# Sequence changes in a minibinder against a MazG-like protein

The target is the NTP pyrophosphohydrolase MazG putative catalytic core domain-containing protein.

Target sequence: MTEVDACHEHRAKRQTWCWKWVEEVLTGRVFNRRIQAFRTLEECMELVQTQGLTLEDVIRQAHWTYGRPVGEVKEEVGGLLLSLYTLCENLGISADGCEADEINRVKSLSHDKVRAKEAAKQAAGLL

Starting binder: GYPKRSAAQRQALYEKIYNEAEAFMDANPGASEGEFVAFFEERLEDVSPAHAIEFVQVLDRKLRQ

Co-folded model of the target and the binder:
């Protein structure tokens, strides 16, 4: 097994773990791709805020993006990862390390508090 | 429309809902996300979307403490 193959398998296991954690804490959520897309969008917006993008920047980007044809999901996932890795490299941080830290953090969360906060977002129209 | 509330009235409402959410969690260990959705939807029924988001910010801060 090559080094690249071993890295791929490790990421696949983390991806599966994340799916199982979400299903355990927020039963049924993983089958609602619309809500999962909202969650992904929120995290992306929070990341670019750390880099100084303003609300105006985000709105302008949204107009450009939604003025174009819908792309292919696999290509968009690949593009997102490429852009994330490049940003992380410039920041001097490891994307895999950040993911591992987040996985460890969520393992200690109160499930009731996670459920309450996600439910409040849903009731407020944020999901 | 929505009932008009001063800033002080909104904060009092958010504190009330938060305290009720804590009591709900204590009385219903392991309550599902769906049960919490019903809980919050009932209590936010006459709250505007903008103020409901304001409440979520209050809730988030309190749950971190």
């Amino acid at each position: 097994m090559t080094e690249v193959d071993a890295c791929h398998e490790h990421r696949a296991k983390r991806q599966t773990w994340c799916w199982k954690w979400v299903e355990e804490v927020l039963t049924g959520r993983v089958f609602n791709r619309r809500i999962q897309a909202f969650r992904t969008l929120e995290e992306c917006m929070e990341l670019v805020q750390t880099q100084g993008l303003t609300l105006e920047d985000v709105i302008r980007q949204a107009h450009w993006t939604y003025g174009r044809p819908v792309g292919e999901v696999k290509e968009e996932v690949g593009g997102l990862l490429l852009s994330l890795y490049t940003l992380c490299e410039n920041l001097g941080i490891s994307a895999d390390g950040c993911e591992a830290d987040e996985i460890n953090r969520v393992k200690s969360l109160s499930h009731d508090k996670v459920r309450a906060k996600e439910a409040a977002k849903q009731a407020a129209g944020l999901l | 429309g929505y009932p008009k509330r001063s800033a002080a009235q909104r904060q009092a409402l958010y504190e009330k809902i938060y305290n009720e959410a804590e009591a709900f969690m204590d009385a219903n260990p392991g309550a599902s996300e769906g049960e919490f959705v019903a809980f919050f939807e009932e209590r936010l029924e006459d709250v505007s979307p903008a103020h409901a988001i304001e409440f979520v910010q209050v809730l988030d801060r309190k749950l971190r403490q």

Structures and binding outcomes alike are computed predictions of interface quality, with no experimental backing.

## 1. p.Ala21Met

The first variant carries p.Ala21Met on helix 1 of the binder, with the starting design as the template. The mutation is predicted to improve binding. Ala21 has no steady contact with the target, whereas Met21 grazes the target's Ala116. A longer nonpolar side chain plausibly suits a small nonpolar neighbour, but so light a contact explains the gain only in part. Met21 is carried forward into the template.

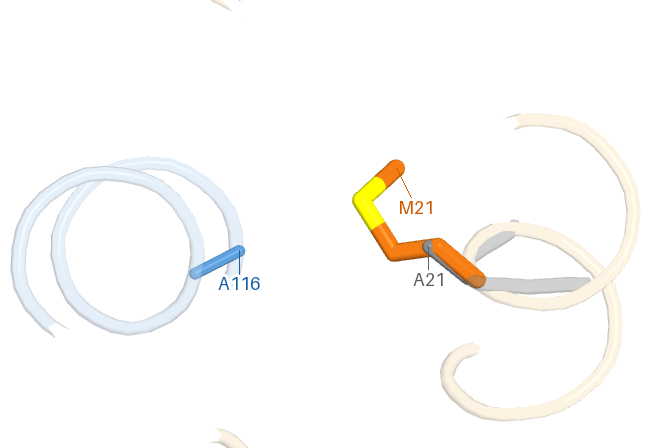
Close-up of p.Ala21Met, with the old side chain in gray, the new one in orange and the target's Ala116 in blue. Here and below, any dashes link polar atoms that lie close in one sampled model; the description keeps to bonds found in a majority of the models.

## 2. p.Leu63Val

This variant places p.Leu63Val near the end of helix 3. It is predicted to bind more weakly than the template. Leu63 lies against the target's Lys113, and Val63 still does, so the contact survives in kind. Valine is the smaller side chain, and probably covers less of the lysine's hydrocarbon chain. The template keeps Leu63.

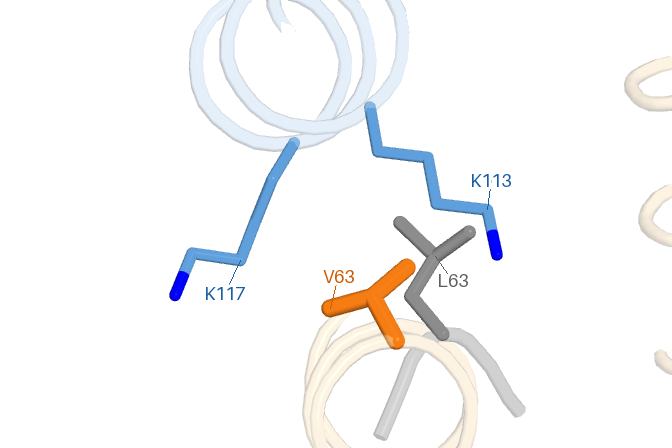
Close-up of p.Leu63Val, with the target's Lys113 and Lys117.

## 3. p.Val56Trp

Here p.Val56Trp introduces a large aromatic residue in the middle of helix 3. The mutation is predicted to impair binding. Val56 packs against Ala120, Lys121 and Leu126 of the target. Trp56 keeps all three and adds a hydrogen bond to the backbone of the target's Lys117, so its own contacts look richer. Elsewhere, however, the binder's Val37 loses its packing on the target's Gln122, and Glu33 moves out of the neighbourhood of the target's Glu118, a residue of like charge. One possible reading is that the bulk of tryptophan disturbs the fit around it. Val56 stays in the template.

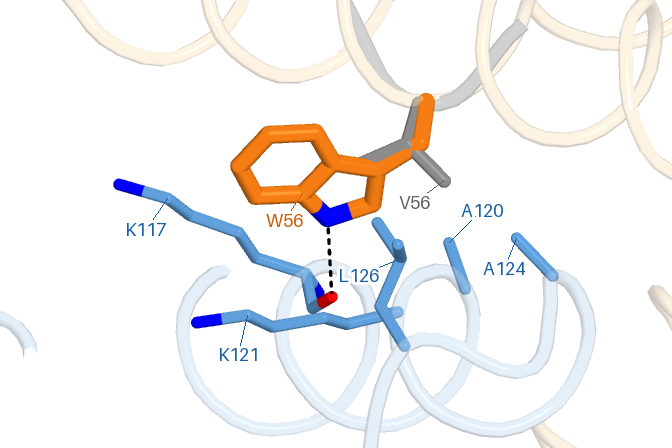
Close-up of p.Val56Trp, with the target's Lys117, Ala120, Lys121, Ala124 and Leu126.

## 4. p.Leu59Met

The next mutation, p.Leu59Met, also lies on helix 3. It is predicted to be tolerated, with binding about equal to that of the template. Leu59 makes only light contact with the target's Ala116, Lys117 and Ala120, while Met59 packs more fully against the same three. The closer contact brings no predicted benefit, perhaps because the two side chains are both nonpolar and similar in size. The template is unchanged.

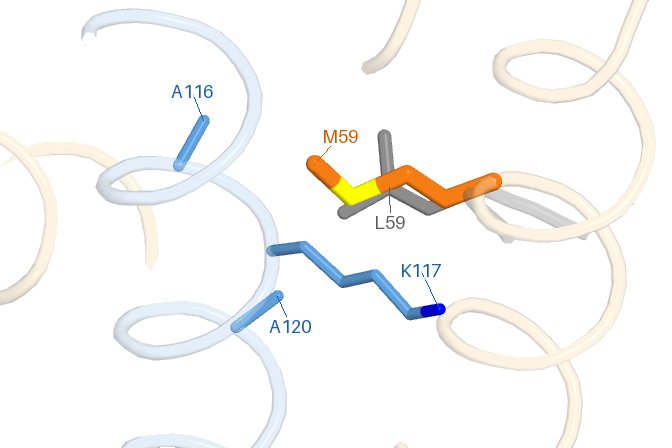
Close-up of p.Leu59Met, with the target's Ala116, Lys117 and Ala120.

## 5. p.Asp60Glu

In this variant p.Asp60Glu lengthens an acidic side chain on helix 3. Predicted binding is essentially unchanged. Asp60 packs against the target's Lys117 and forms a salt bridge with it. Glu60 still packs there, but its salt bridge is with the target's Lys121, and it comes near the binder's own Glu42, another negative charge. Exchanging one lysine partner for another may be why the balance hardly moves. Asp60 remains in the template.

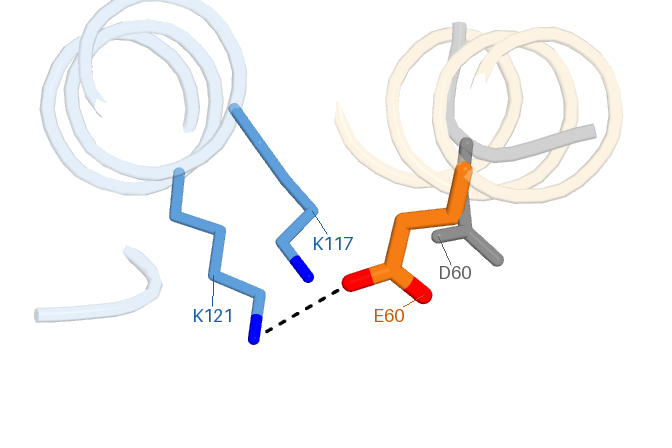
Close-up of p.Asp60Glu, with the target's Lys117 and Lys121.

## 6. p.Glu33Tyr

The mutation p.Glu33Tyr replaces an acidic residue with an aromatic one near the start of helix 2. It is predicted to be advantageous. Glu33 touches the target's Leu26 and Ala119, forms a salt bridge with Arg29 and a hydrogen bond with Gln122, and sits close to the like-charged Glu118. Tyr33 gives up the salt bridge but packs across Leu26, Arg29, Glu118, Ala119 and Gln122, with hydrogen bonds to Arg29 and Gln122. Its broad ring, free of negative charge beside Glu118, probably suits this mixed surface better. At the same time, the binder's Leu63 gains packing on Lys117, while Met25 loses its contact with Lys113. Tyr33 joins Met21 in the template.

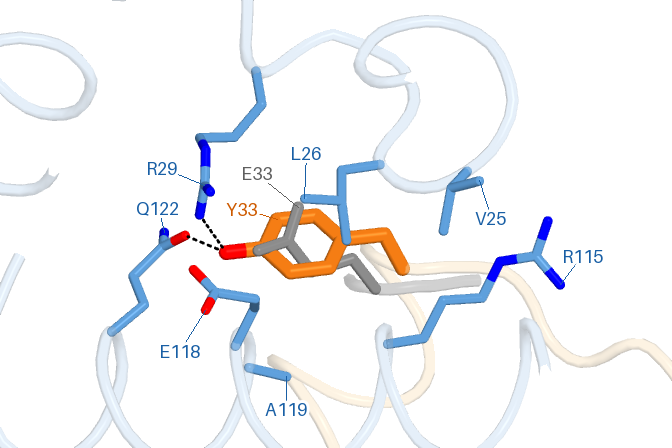
Close-up of p.Glu33Tyr, with the target's Val25, Leu26, Arg29, Arg115, Glu118, Ala119 and Gln122.

## 7. p.Phe36Tyr

One turn further along helix 2, p.Phe36Tyr adds a hydroxyl group to an aromatic ring. The mutation is predicted to be neutral. Phe36 packs on the target's Arg115 and Ala116, and Tyr36 does the same, with no new hydrogen bond to the target. The preserved ring is the likely reason that little changes. Phe36 is retained in the template.

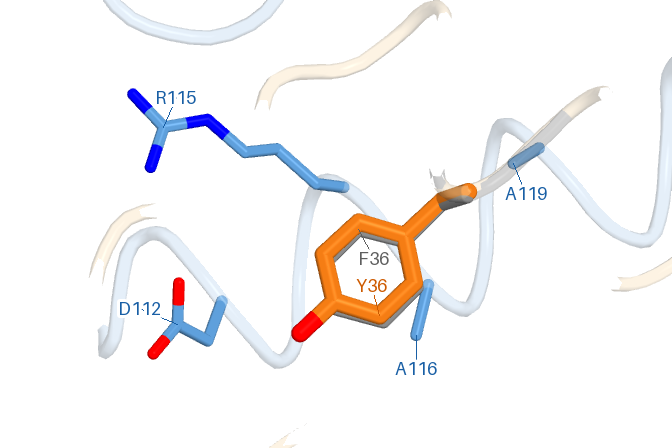
Close-up of p.Phe36Tyr, with the target's Asp112, Arg115, Ala116 and Ala119.

## 8. p.Glu41Lys

This variant reverses a charge on helix 2 through p.Glu41Lys. No real difference from the template is expected. Both Glu41 and Lys41 pack against the target's Ala123, and neither forms a salt bridge with the target. Since alanine's side chain is uncharged, the sign of the charge facing it may matter little. The template still has Glu41.

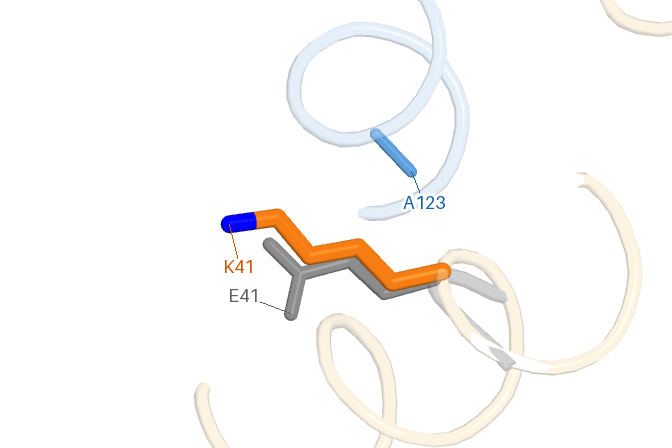
Close-up of p.Glu41Lys, with the target's Ala123.

## 9. p.Leu44Phe

Towards the end of helix 2, p.Leu44Phe exchanges a branched nonpolar side chain for an aromatic one. It is predicted to be severely damaging. Leu44 makes only slight contact with the target's Ala123. For Phe44 the predicted placement of the binder is too uncertain for new contacts to be read. The larger ring may fit poorly where leucine sits, but the contacts cannot confirm this. Leu44 stays in the template.

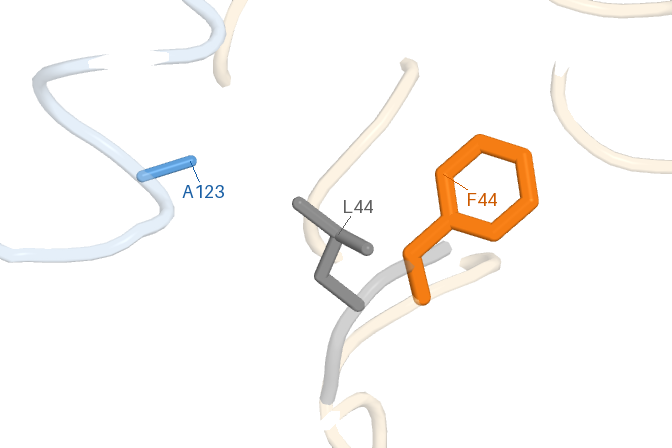
Close-up of p.Leu44Phe, with the variant laid onto the earlier design's pose and the target's Ala123 shown.

## 10. p.Leu63Gln

The variant p.Leu63Gln returns to the end of helix 3, this time with a polar side chain. It is expected to hurt binding badly. In the template, Leu63 packs on both Lys113 and Lys117 of the target. With Gln63 the modelled complex is no longer reliable, so its contacts cannot be compared. The loss of nonpolar character is a plausible cause. The template is again unaltered.

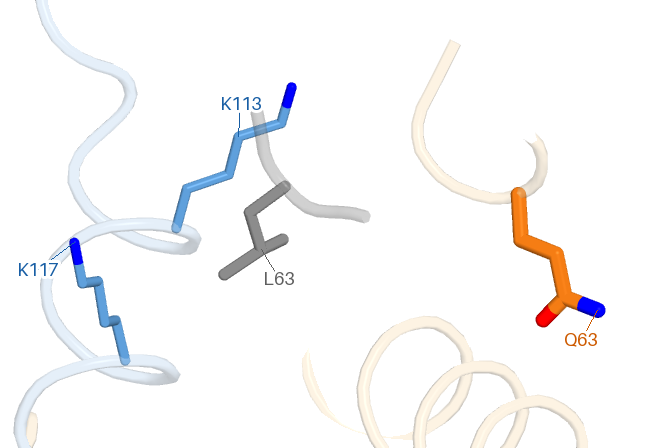
Close-up of p.Leu63Gln, with the variant laid onto the earlier design's pose and the target's Lys113 and Lys117 shown.

## 11. p.Phe36Gln

At position 36 of helix 2, p.Phe36Gln removes the aromatic ring altogether. The variant is predicted to bind far more weakly. Phe36 packs firmly against the target's Arg115 and Ala116, whereas Gln36 has only faint contact with these two and Ala119. Because Tyr36 is tolerated and Gln36 is not, the ring itself appears to matter here. Phe36 is kept.

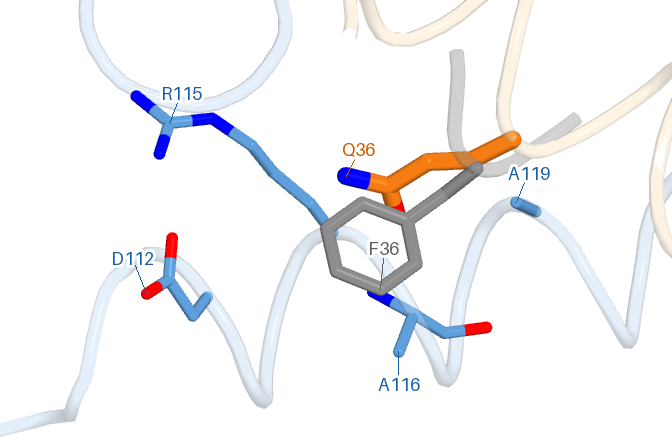
Close-up of p.Phe36Gln, with the target's Asp112, Arg115, Ala116 and Ala119.

## 12. p.Ala31Trp

The mutation p.Ala31Trp puts a large aromatic side chain in the loop before helix 2. It is predicted to impair binding. Ala31 lies at the margin of the target's Asp112 and Arg115, and Trp31 touches the same two residues just as lightly. The added bulk thus earns no firmer contact, though the contacts do not show why binding should worsen. The template keeps Ala31.

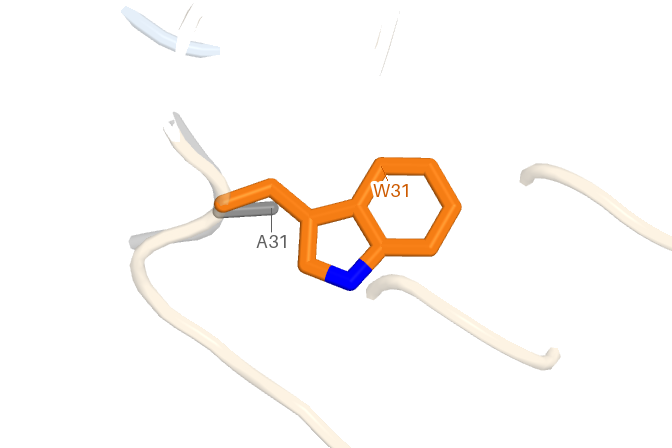
Close-up of p.Ala31Trp, where no target residue is close enough to be drawn.

## 13. p.Tyr33Ser

This variant changes the template's Tyr33 through p.Tyr33Ser. It is predicted to bind more weakly. Tyr33 packs on the target's Leu26, Arg29, Glu118, Ala119 and Gln122 and hydrogen-bonds to Arg29 and Gln122. Ser33 loses both hydrogen bonds and has only passing contact with Val25, Leu26, Arg115 and Ala119. The binder's Met25 regains packing on Lys113, which evidently does not compensate. Serine is probably too small to cover this patch, and Tyr33 stays.

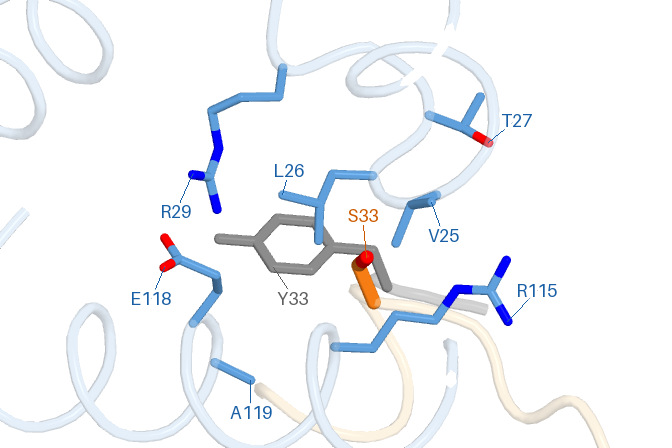
Close-up of p.Tyr33Ser, with the target's Val25, Leu26, Thr27, Arg29, Arg115, Glu118 and Ala119.

## 14. p.Pro49Val

At the beginning of helix 3, p.Pro49Val replaces a proline. The mutation is predicted to be highly damaging. Pro49 contacts the target's Ala124 only slightly, and with Val49 no dependable pose emerges. So small a contact does not account for so large a loss. The cause may lie within the binder, but that remains a guess. Pro49 is retained.

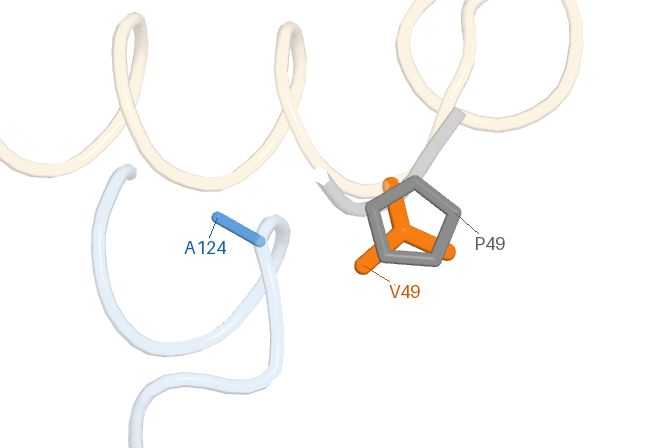
Close-up of p.Pro49Val, with the variant laid onto the earlier design's pose and the target's Ala124 shown.

## 15. p.Leu63Phe

A further variant at position 63, p.Leu63Phe, keeps the side chain nonpolar but makes it larger and aromatic. It is predicted to weaken binding greatly. Leu63 packs on the target's Lys113 and Lys117, while the placement predicted with Phe63 is too unsure to interpret. With valine, glutamine and phenylalanine all faring worse, both size and polarity seem to be restricted here. Leu63 remains.

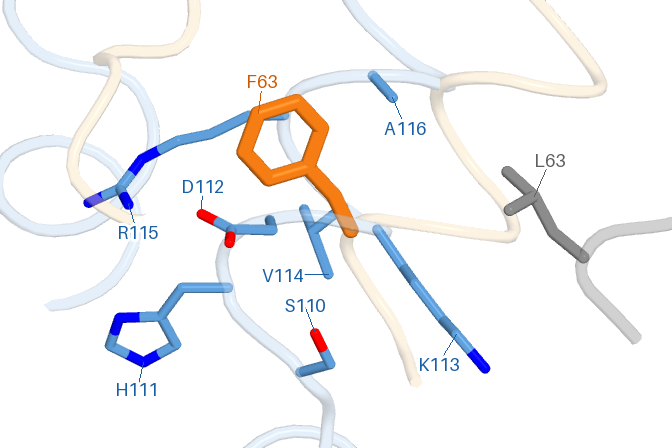
Close-up of p.Leu63Phe, with the variant laid onto the earlier design's pose and target residues including Asp112, Lys113 and Arg115 shown.

## 16. p.Phe40Thr

On helix 2, p.Phe40Thr trades an aromatic side chain for a small one bearing a hydroxyl. The change is expected to hurt binding. Phe40 packs across Ala116, Ala119 and Ala120 of the target, but Thr40 reaches only Ala120 and Ala123. Met21 gains packing on Ala116 and Phe36 on Asp112, yet the overall prediction still falls. The likely shortfall is nonpolar surface over the alanines. The template retains Phe40.

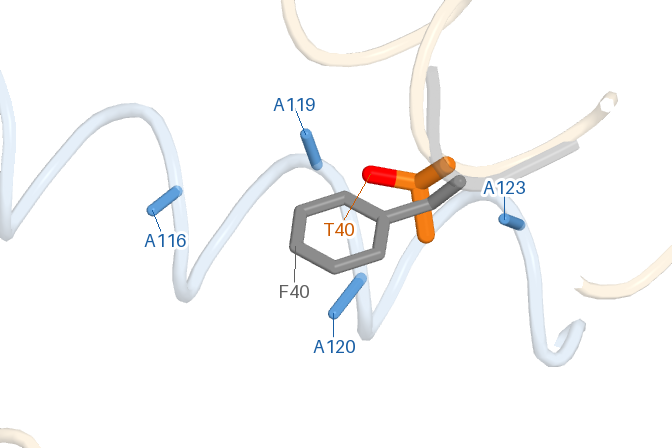
Close-up of p.Phe40Thr, with the target's Ala116, Ala119, Ala120 and Ala123.

## 17. p.Phe55Trp

The variant p.Phe55Trp enlarges an aromatic residue on helix 3. It is predicted to be strongly damaging. Phe55 only brushes the target's Ala120, and Trp55 has no steady contact at all. The effects extend further: Tyr33 loses its hydrogen bond to Arg29, and Leu63 its packing on Lys117. The larger ring may shift the binder's position on the target. Phe55 stays in the template.

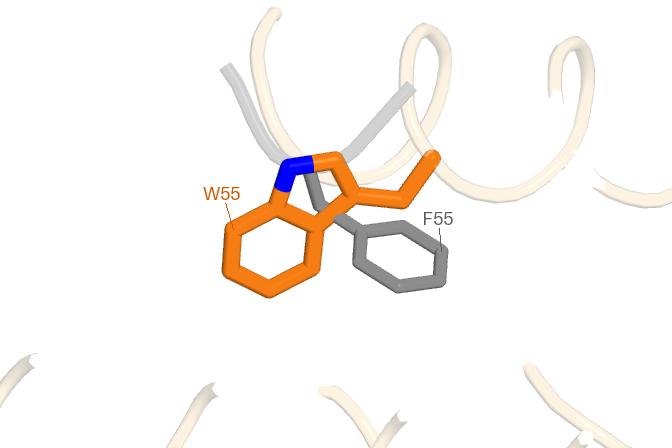
Close-up of p.Phe55Trp, with the old binder laid onto the new pose and no target residue close enough to be drawn.

## 18. p.Ile53Val

The mutation p.Ile53Val trims a nonpolar side chain on helix 3. Predicted binding stays level with the template. Ile53 packs on the target's Leu126, and so does Val53. Both are branched and nonpolar, which probably explains the tolerance. Ile53 is kept.

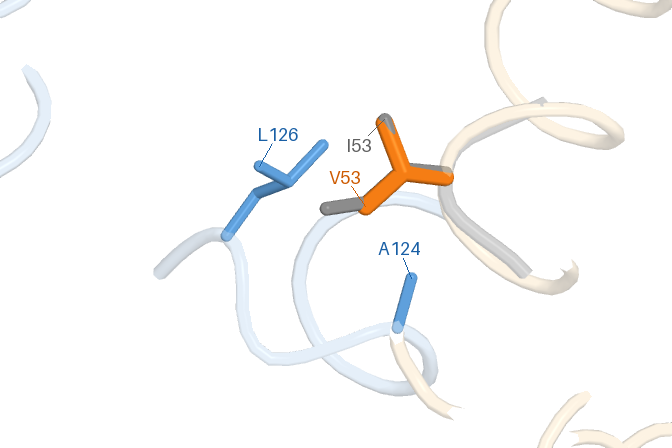
Close-up of p.Ile53Val, with the target's Ala124 and Leu126.

## The final design

The best design is the template bearing p.Ala21Met/p.Glu33Tyr. It is predicted to bind far more tightly than the starting design, through a confidently modelled interface.

Final binder: GYPKRSAAQRQALYEKIYNEMEAFMDANPGASYGEFVAFFEERLEDVSPAHAIEFVQVLDRKLRQ

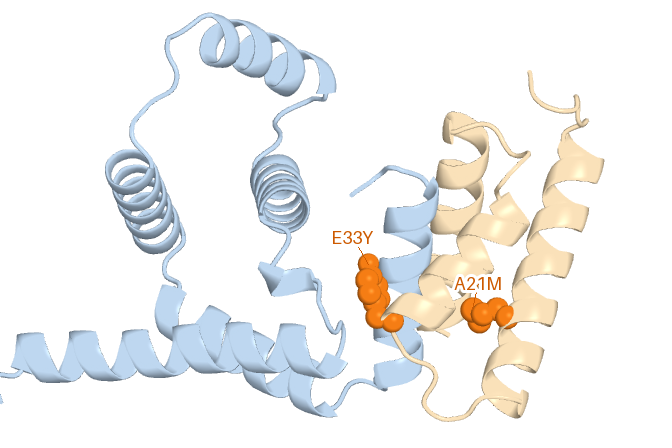
The whole final complex, with the target in pale blue, the binder in pale orange and the side chains that differ from the start as orange spheres.

## What this target wants from a binder

The predictions favor a nonpolar face set against the target's run of small alanines, with polar contacts at its edges. On helix 2, position 36 calls for an aromatic ring, either phenylalanine or tyrosine, and position 40 favors phenylalanine over threonine. Position 33 does best with tyrosine, which combines broad packing with hydrogen bonds to Arg29 and Gln122; glutamate is weaker, and serine loses ground against tyrosine.

On helix 3, leucine is the best residue tried at position 63, beside Lys113 and Lys117. Valine is preferable to tryptophan at position 56. Position 53 accepts isoleucine or valine against Leu126, and position 60 accepts either acid, each pairing with a nearby lysine. Position 59 tolerates leucine or methionine, and position 41 on helix 2 either charge. Methionine at position 21 is predicted to help, although its contact is slight.

The changes to avoid are polar replacements at positions 36 and 63, and added bulk at positions 31, 44, 55, 56 and 63. Pro49 is also best left alone. Positions 44, 49 and 55 hardly touch the target, so their sensitivity may reflect the binder's own shape, which the contacts cannot settle. Val37, Ala52 and Met25 also meet the target, but no substitution tests them.